Engineer: The target is a 4'-phosphopantetheinyl transferase domain-containing protein from Chaetomiaceae.

Target sequence: MPPPLPFPYPLRIGTDICRVARIAHILRSKQASRFIRRVLAPEELARAKPAIHQVLEAAAQARRGDAHGIRDSGVLRRGQAEESGDGQVGPTKEAAFKAHPHLRLGFHDIVILSSSDAESVTGEKALTGLGSAAPVALIRAGNGEGARDQMAKVSISHDGEYATAVCLGFEADA

Starting minibinder: NDEDLEGLSPEDRREYKRGQRKMKRQIKKAKKENKRNGGTPESREKARDTIAYAAAEFFLLLLRLEFGRRRRQ

In silico complex, binder last:
């Protein structure tokens, strides 16, 4: 029997799921603002600032008594955000990592953009002519010559106990 | 603030307001239940969890609405 034909497109799908309770735990922690800045592009954060303030106010009401520093080294960072290898980035960036296994992506190599920001970066008309705008991810290439940044499609949703994300990525000449 | 809602469809604006009211209602209910139960350490921690969860749900709604915000053609 001949083997099955390969999938004829250089597309990869990444997915991730996390519990809403885990996001709640992050929002309860001292890392809440850093987490939000990781998830939202600066333009989105500026537009949503009053609503994000409400989220942070609610989280602050929940935070009491739970935030004793666990690092025995005891050194407070001076408000400077520093990426943690085991920090949570939400399901969107995890889905993007899974869609690009051929790339050695770091945390800062993935930037989630609105469709309007994507138009500004690419110069292409957004694909929003088919309905509501969909977010995209900018996947940064390294500093190597000939490397080009890539775009990927992303989606996020939540229902009940879970939040999920999907990323559709491109792998030329895999 | 009504400026936050600029660019949302009428249906998305309604969903935003529903989510905002839901979060506020869940917080108020959690605080009331904690008082009814005497404010024990257990009851306080449950209220804190409920409040944090309500904030997380509203945050996820905000992400979806910001990521799906429609552009005028």
């Amino acid at each position: 029997m001949p083997p099955p034909l390969p999938f004829p497109y250089p597309l990869r799908i990444g997915t991730d799921i996390c519990r809403v309770a885990r996001i709640a735990h992050i929002l309860r922690s001292k890392q809440a603002s850093r987490f939000i800045r990781r998830v939202l592009a600066p333009e989105e954060l500026a537009r949503a600032k009053p609503a994000i303030h409400q989220v942070l106010e609610a989280a602050a009401q929940a935070r009491r008594g739970d935030a004793h520093g666990i690092r025995d080294s005891g050194v407070l960072r001076r408000g400077q955000a520093e990426e943690s290898g085991d920090g949570q980035v939400g399901p969107t960036k995890e889905a993007a990592f899974k869609a690009h296994p051929h790339l050695r992506l770091g945390f800062h190599d993935i930037v989630i953009l609105s469709s309007s920001d994507a138009e500004s970066v690419t110069g292409e008309k957004a694909l929003t002519g088919l309905g509501s705008a969909a977010p995209v991810a900018l996947i940064r290439a390294g500093n190597g010559e000939g490397a080009r940044d890539q775009m990927a499609k992303v989606s996020i949703s939540h229902d009940g106990e879970y939040a999920t994300a999907v990323c559709l990525g491109f792998e030329a000449d895999a | 603030n009504d400026e936050d809602l600029e660019g949302l469809s009428p249906e998305d604006r309604r969903e935003y307001k529903r989510g905002q009211r839901k979060m506020k209602r869940q917080i108020k209910k959690a605080k009331k239940e904690n008082k009814r139960n005497g404010g024990t350490p257990e009851s306080r921690e449950k209220a804190r969890d409920t409040i944090a969860y309500a904030a997380a749900e509203f945050f996820l709604l905000l992400l979806r609405l910001e990521f799906g915000r429609r552009r005028r053609q």

All structures and binding effects here are computed predictions, not measurements.

What happens when the binder takes leucine in place of Arg48, serine in place of Glu57 and tyrosine in place of Glu66?

Analyst: Predicted binding is about the same, so the starting design stays. In the binder's second helix, Leu48 removes a positive charge near target Arg28, but Tyr66 gives up a salt bridge to target Arg47. These effects may cancel.

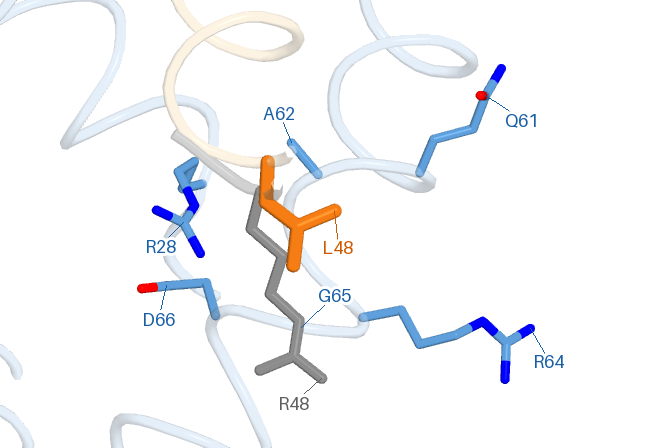
Leucine in place of Arg48 near target Arg28 and Ala62, with the old side chain gray, the new orange and target residues blue. Dashes in these pictures mark polar contacts in a single prediction; the description keeps to bonds found in a majority of the models.

Engineer: What about asparagine in place of binder Leu60?

Analyst: It underperforms in silico. Leucine rests against target Val20, Ile23, His158 and Ala163, which polar asparagine only grazes, probably leaving this largely hydrophobic patch poorly covered.

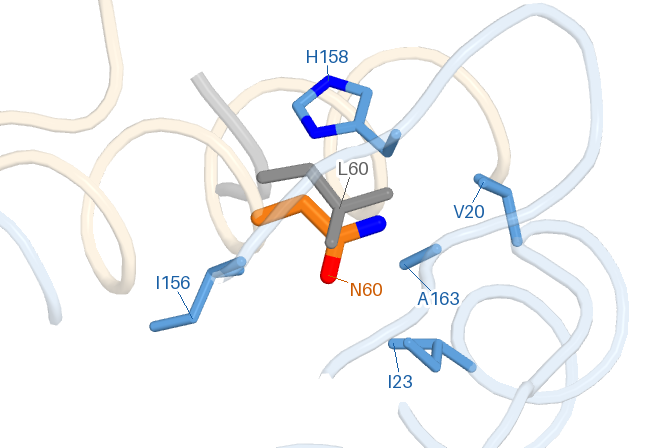
Asparagine in place of Leu60, with target Val20, Ile23 and His158.

Engineer: And tryptophan in place of binder Phe67?

Analyst: The score is essentially level. Both rings lie against target Ile112, Pro135 and Ile156, and the larger one trades contact with target Glu44 for Thr92.

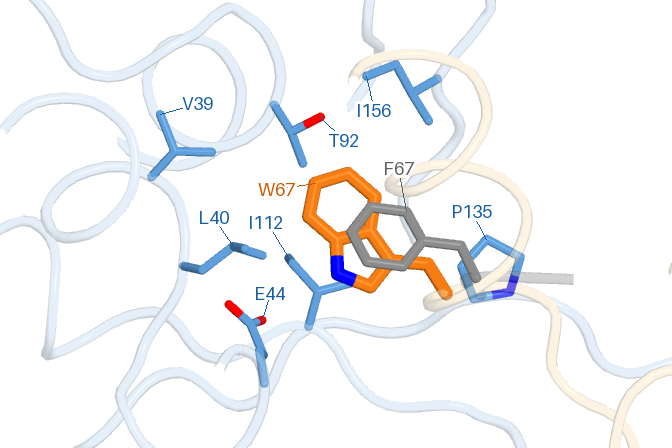
Tryptophan in place of Phe67, with target Thr92, Ile112 and Ile156.

Engineer: Glutamine in place of binder Glu57?

Analyst: Predicted binding hardly changes. Charged or neutral, the side chain only brushes target Val20, His158 and Gly160.

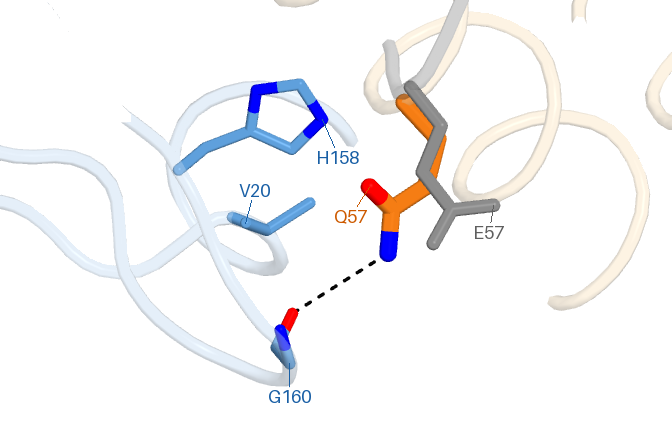
Glutamine in place of Glu57, with target Val20, His158 and Gly160.

Engineer: Suppose the binder gets threonine in place of Met23, phenylalanine in place of Tyr53 and Ala56, and isoleucine in place of Leu61.

Analyst: That is far inferior by the score, with no reliable bound arrangement. Ala56 sat against target Ile23 and Ala24, where a ring may not fit, and Tyr53's hydrogen bond to the target Gly160 backbone needs the hydroxyl now missing. No single mutation can be blamed.

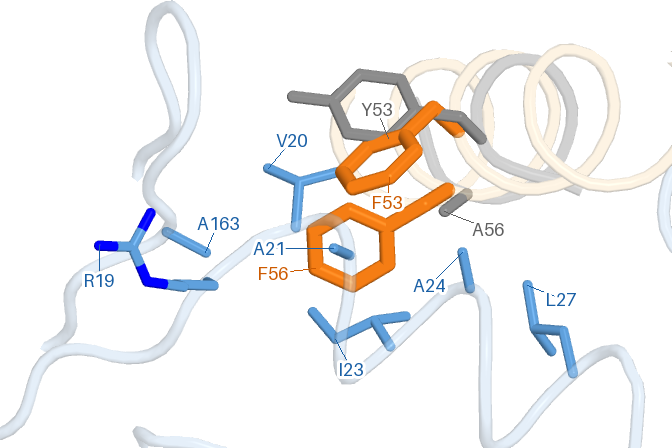
Phenylalanine in place of Tyr53 and Ala56, laid onto the earlier pose near target Val20, Ile23 and Ala24.

Engineer: How about aspartate in place of binder Glu45, glutamate in place of Arg48 and tyrosine in place of Ala55?

Analyst: These are predicted to destabilize the complex greatly, leaving its geometry uncertain. Acids should suit target Arg28, which paired with Glu45, so I suspect the tyrosine crowds target Leu27 and Val55, though this step cannot isolate it.

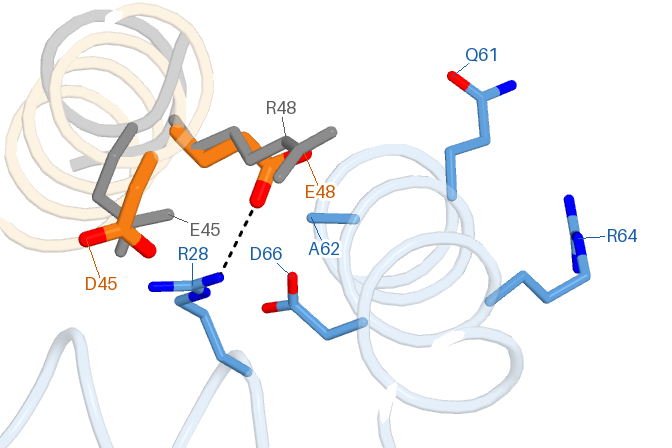
Glutamate in place of Arg48 and aspartate in place of Glu45, near target Arg28 and Ala62.

Engineer: Methionine in place of binder Gln20, alanine in place of Glu45 and threonine in place of Tyr53?

Analyst: Predicted binding is weaker. The binder loses Gln20's hydrogen bond to target Gln54, Glu45's salt bridge to target Arg28, and Tyr53's hold on target Val20, Ala21 and Gly160. Any of these could matter.

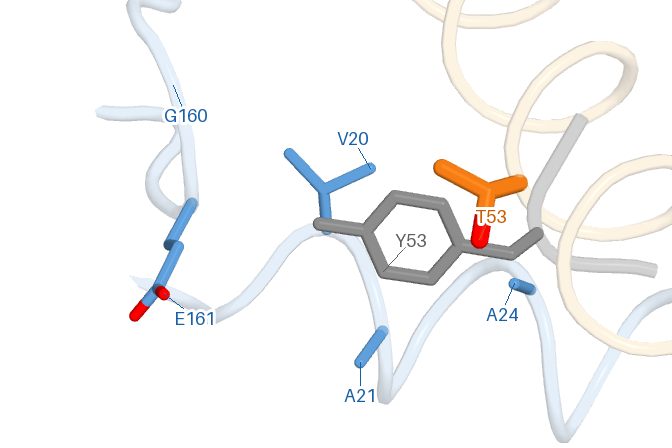
Threonine in place of Tyr53, with target Val20, Ala21 and Gly160.

Engineer: What does glutamine in place of binder Leu61 do?

Analyst: It performs comparably in silico, so the start remains the best design so far. Either residue merely skims target His158, suggesting a peripheral position.

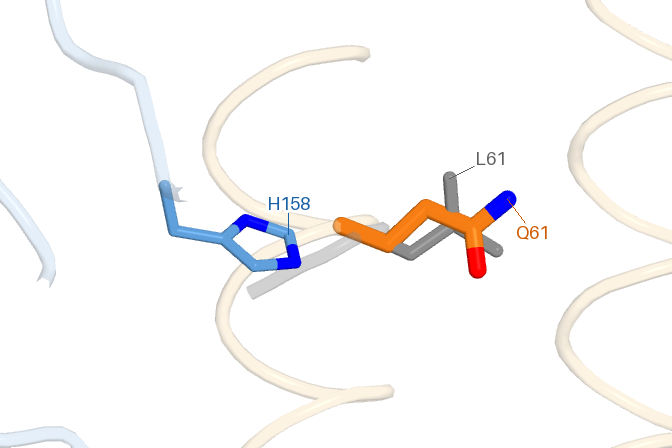
Glutamine in place of Leu61, beside target His158.

Engineer: Now give the binder tyrosine in place of Asp4, glutamate in place of Gln26, glutamine in place of Glu57 and tryptophan in place of Phe67.

Analyst: This outperforms the start in silico and becomes the best design so far. Tyr4, in a loop, meets target Arg47 and Ala48, whereas aspartate met Pro50. Glu26 makes no lasting contact. Gln57 now hydrogen-bonds to target His158 and the Gly160 backbone, and Trp67 to target Glu44, through a ring NH that phenylalanine lacks. Neither of those mutations helped alone, so the credit goes to the set.

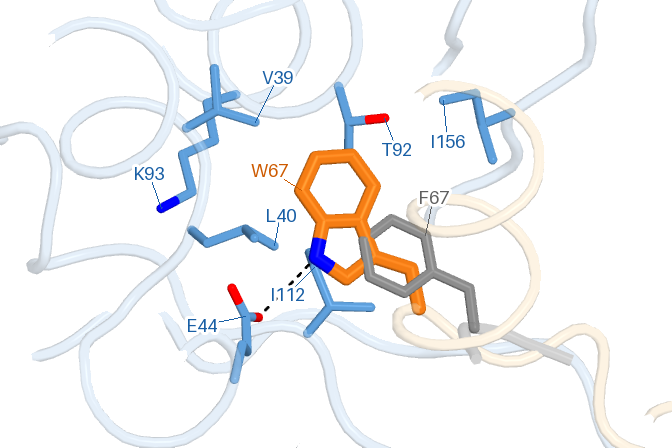
Tryptophan in place of Phe67, with target Val39, Glu44 and Ile112.

Engineer: On that background, what about asparagine in place of binder Leu60?

Analyst: Here it is superior by the score and is carried forward. Of leucine's target partners it keeps only His158, and binder Gln57 lets go of target Val20 and Gly160. The contacts don't explain the gain, but the reversal shows that this mutation depends on its surroundings.

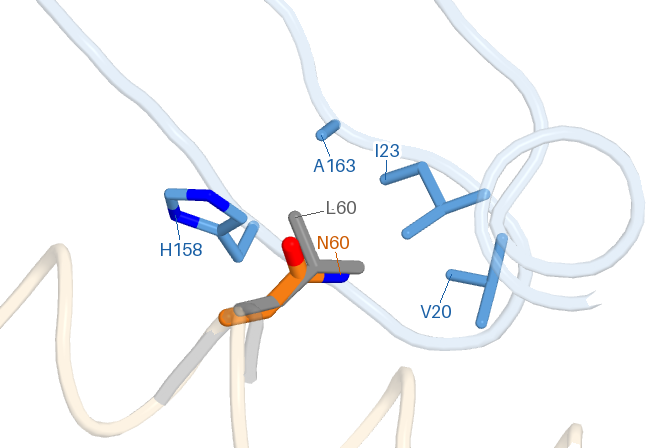
Asparagine in place of Leu60, near target Val20, Ile23 and His158.

Engineer: Glutamine in place of binder Arg48, phenylalanine in place of Leu62 and serine in place of Gly68?

Analyst: The combination is inferior by the score to the best design so far. Gln48 swaps charge repulsion with target Arg28 for a hydrogen bond, Phe62 adds target Leu40 and Ala48, and Ser68 makes only glancing contact. These apparent improvements leave the decline unexplained.

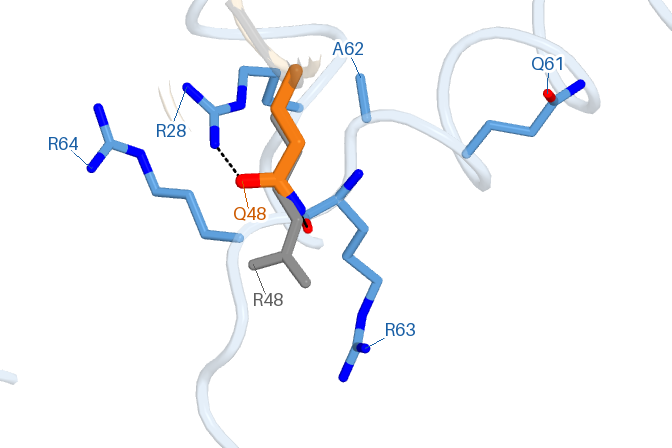
Glutamine in place of Arg48, with target Arg28 and Ala62.

Engineer: And tryptophan in place of binder Glu66?

Analyst: It is predicted to destabilize the complex. Glutamate sat near the like charge of target Glu44 but formed a salt bridge with target Arg47. Tryptophan just leans on that arginine, apparently too little compensation here.

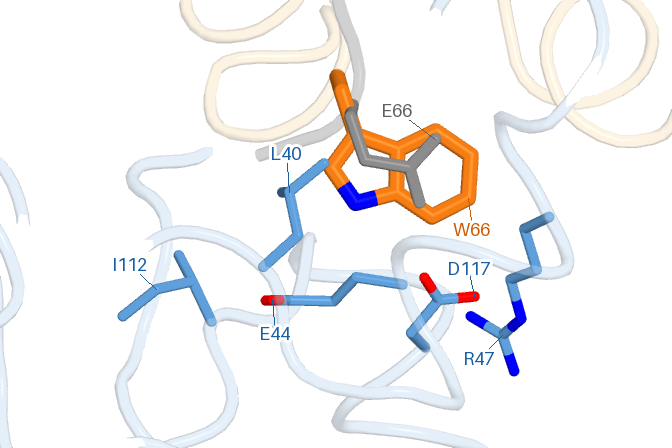
Tryptophan in place of Glu66, with target Glu44 and Arg47.

Engineer: What if the binder takes glutamine in place of Lys24, asparagine in place of Asp49, phenylalanine in place of Tyr53 and methionine in place of Leu63?

Analyst: Predicted binding weakens. Position 49's salt bridge to target Arg28 becomes a neutral hydrogen bond, and Met63 loses target Leu40, both plausible costs. Phe53 still covers target Val20 and Ala21, while position 24 had little contact to lose.

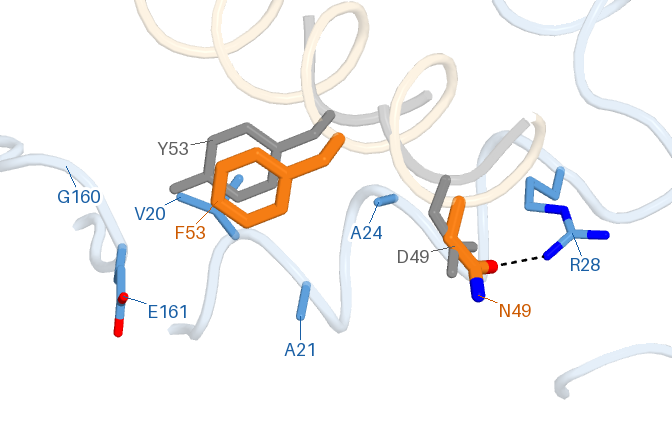
Phenylalanine in place of Tyr53 and asparagine in place of Asp49, near target Val20, Ala21 and Arg28.

Engineer: Serine in place of binder Glu6, lysine in place of Tyr53, proline in place of Leu62 and phenylalanine in place of Trp67?

Analyst: This underperforms severely in silico, and no dependable docking emerges. Proline may disrupt the second helix where leucine met target Ala51 and Ile52. Lysine also suits target Val20 poorly, and Phe67 cannot hydrogen-bond to target Glu44, so the cause is uncertain.

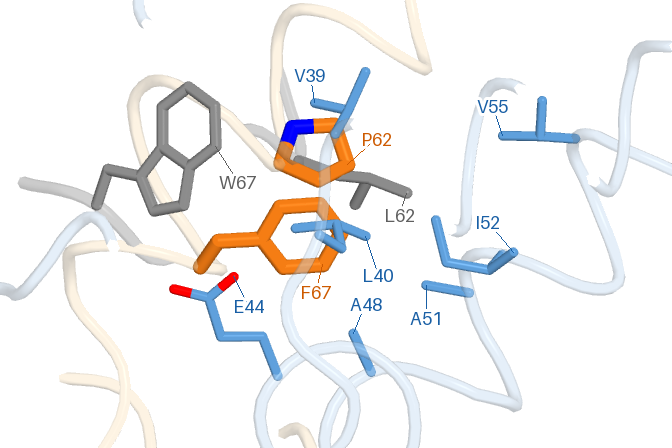
Phenylalanine in place of Trp67 and proline in place of Leu62, laid onto the earlier pose near target Glu44, Ala51 and Ile52.

Engineer: What about serine in place of binder Gly68 alone?

Analyst: By the score, it is inferior. Glycine grazed target Ala133, and serine finds no stable partner. Neighboring binder Trp67 loses target Val39 and its hydrogen bond to Glu44, suggesting that serine disturbs the helix end.

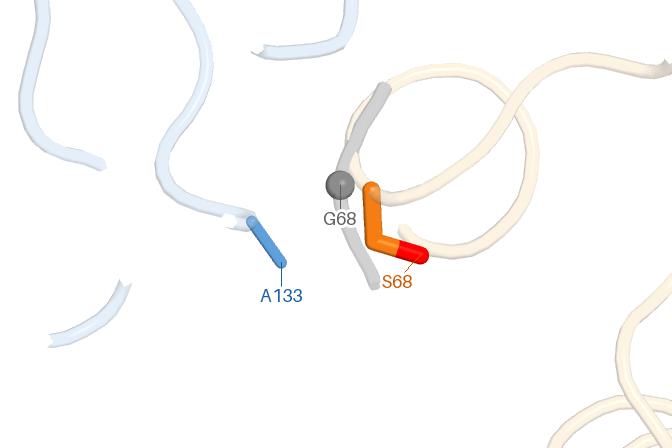
Serine in place of Gly68, beside target Ala133.

Engineer: And phenylalanine in place of binder Leu8 and Leu62, with tryptophan in place of Glu66?

Analyst: Together they are predicted to stabilize the complex, and they are kept. Phe8 has no persistent target contact. Phe62 adds target Ala48 to leucine's Ala51 and Ile52. Trp66 gives up the salt bridge but now hydrogen-bonds to target Glu44 and lies against Arg47 and Ala48. Since Trp66 alone was unfavorable, the neighboring rings may cooperate, though Phe8 could contribute too.

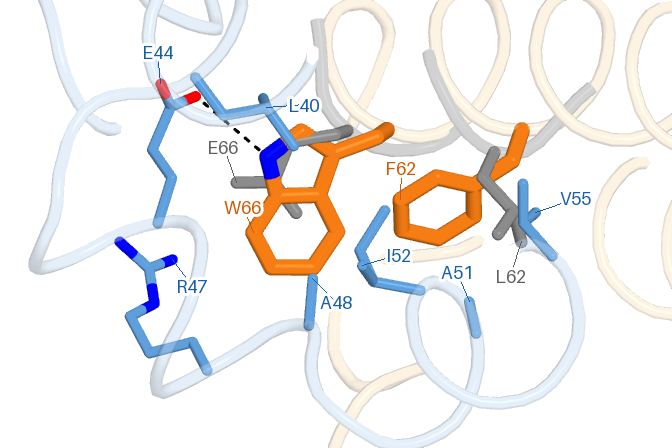
Tryptophan in place of Glu66 and phenylalanine in place of Leu62, with target Glu44, Arg47 and Ala48.

Engineer: Which design is best overall?

Analyst: That one, with a confidently modelled interface and far stronger predicted binding than the start. It carries Tyr4, Phe8, Glu26, Gln57, Asn60, Phe62, Trp66 and Trp67.

Final sequence: NDEYLEGFSPEDRREYKRGQRKMKREIKKAKKENKRNGGTPESREKARDTIAYAAAQFFNLFLRLWWGRRRRQ

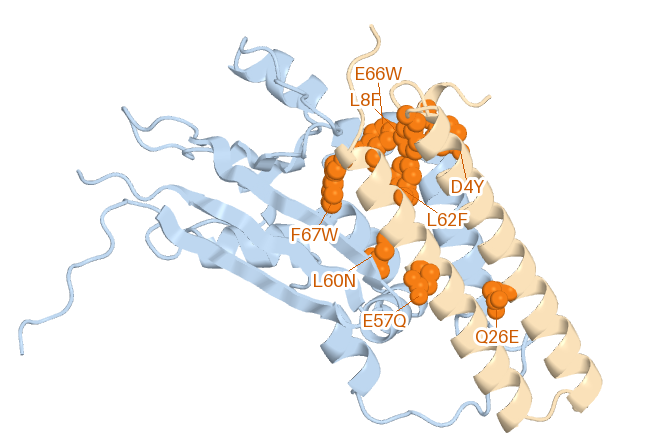
The final complex, with the target pale blue, the binder pale orange and mutated side chains as orange spheres.

Engineer: What does this target want from a binder?

Analyst: The predictions favor a helix with hydrophobic side chains at binder positions 53, 59, 62 and 63, covering target Val20, Phe35, Ile36, Val39, Leu40 and Ile52. Tryptophans at binder 66 and 67 supply both packing and hydrogen bonds to target Glu44, in the right combination. Acids at binder 45 and 49 pair with target Arg28, while binder Gln20 and Gln57 bond to target Gln54 and Gly160. Binder Asn60 is favored only in the later background.

The predictions argue against serine at binder 68 and, less certainly because other mutations came along, against bulk at 55 or 56, proline at 62 and neutralizing the acids facing target Arg28.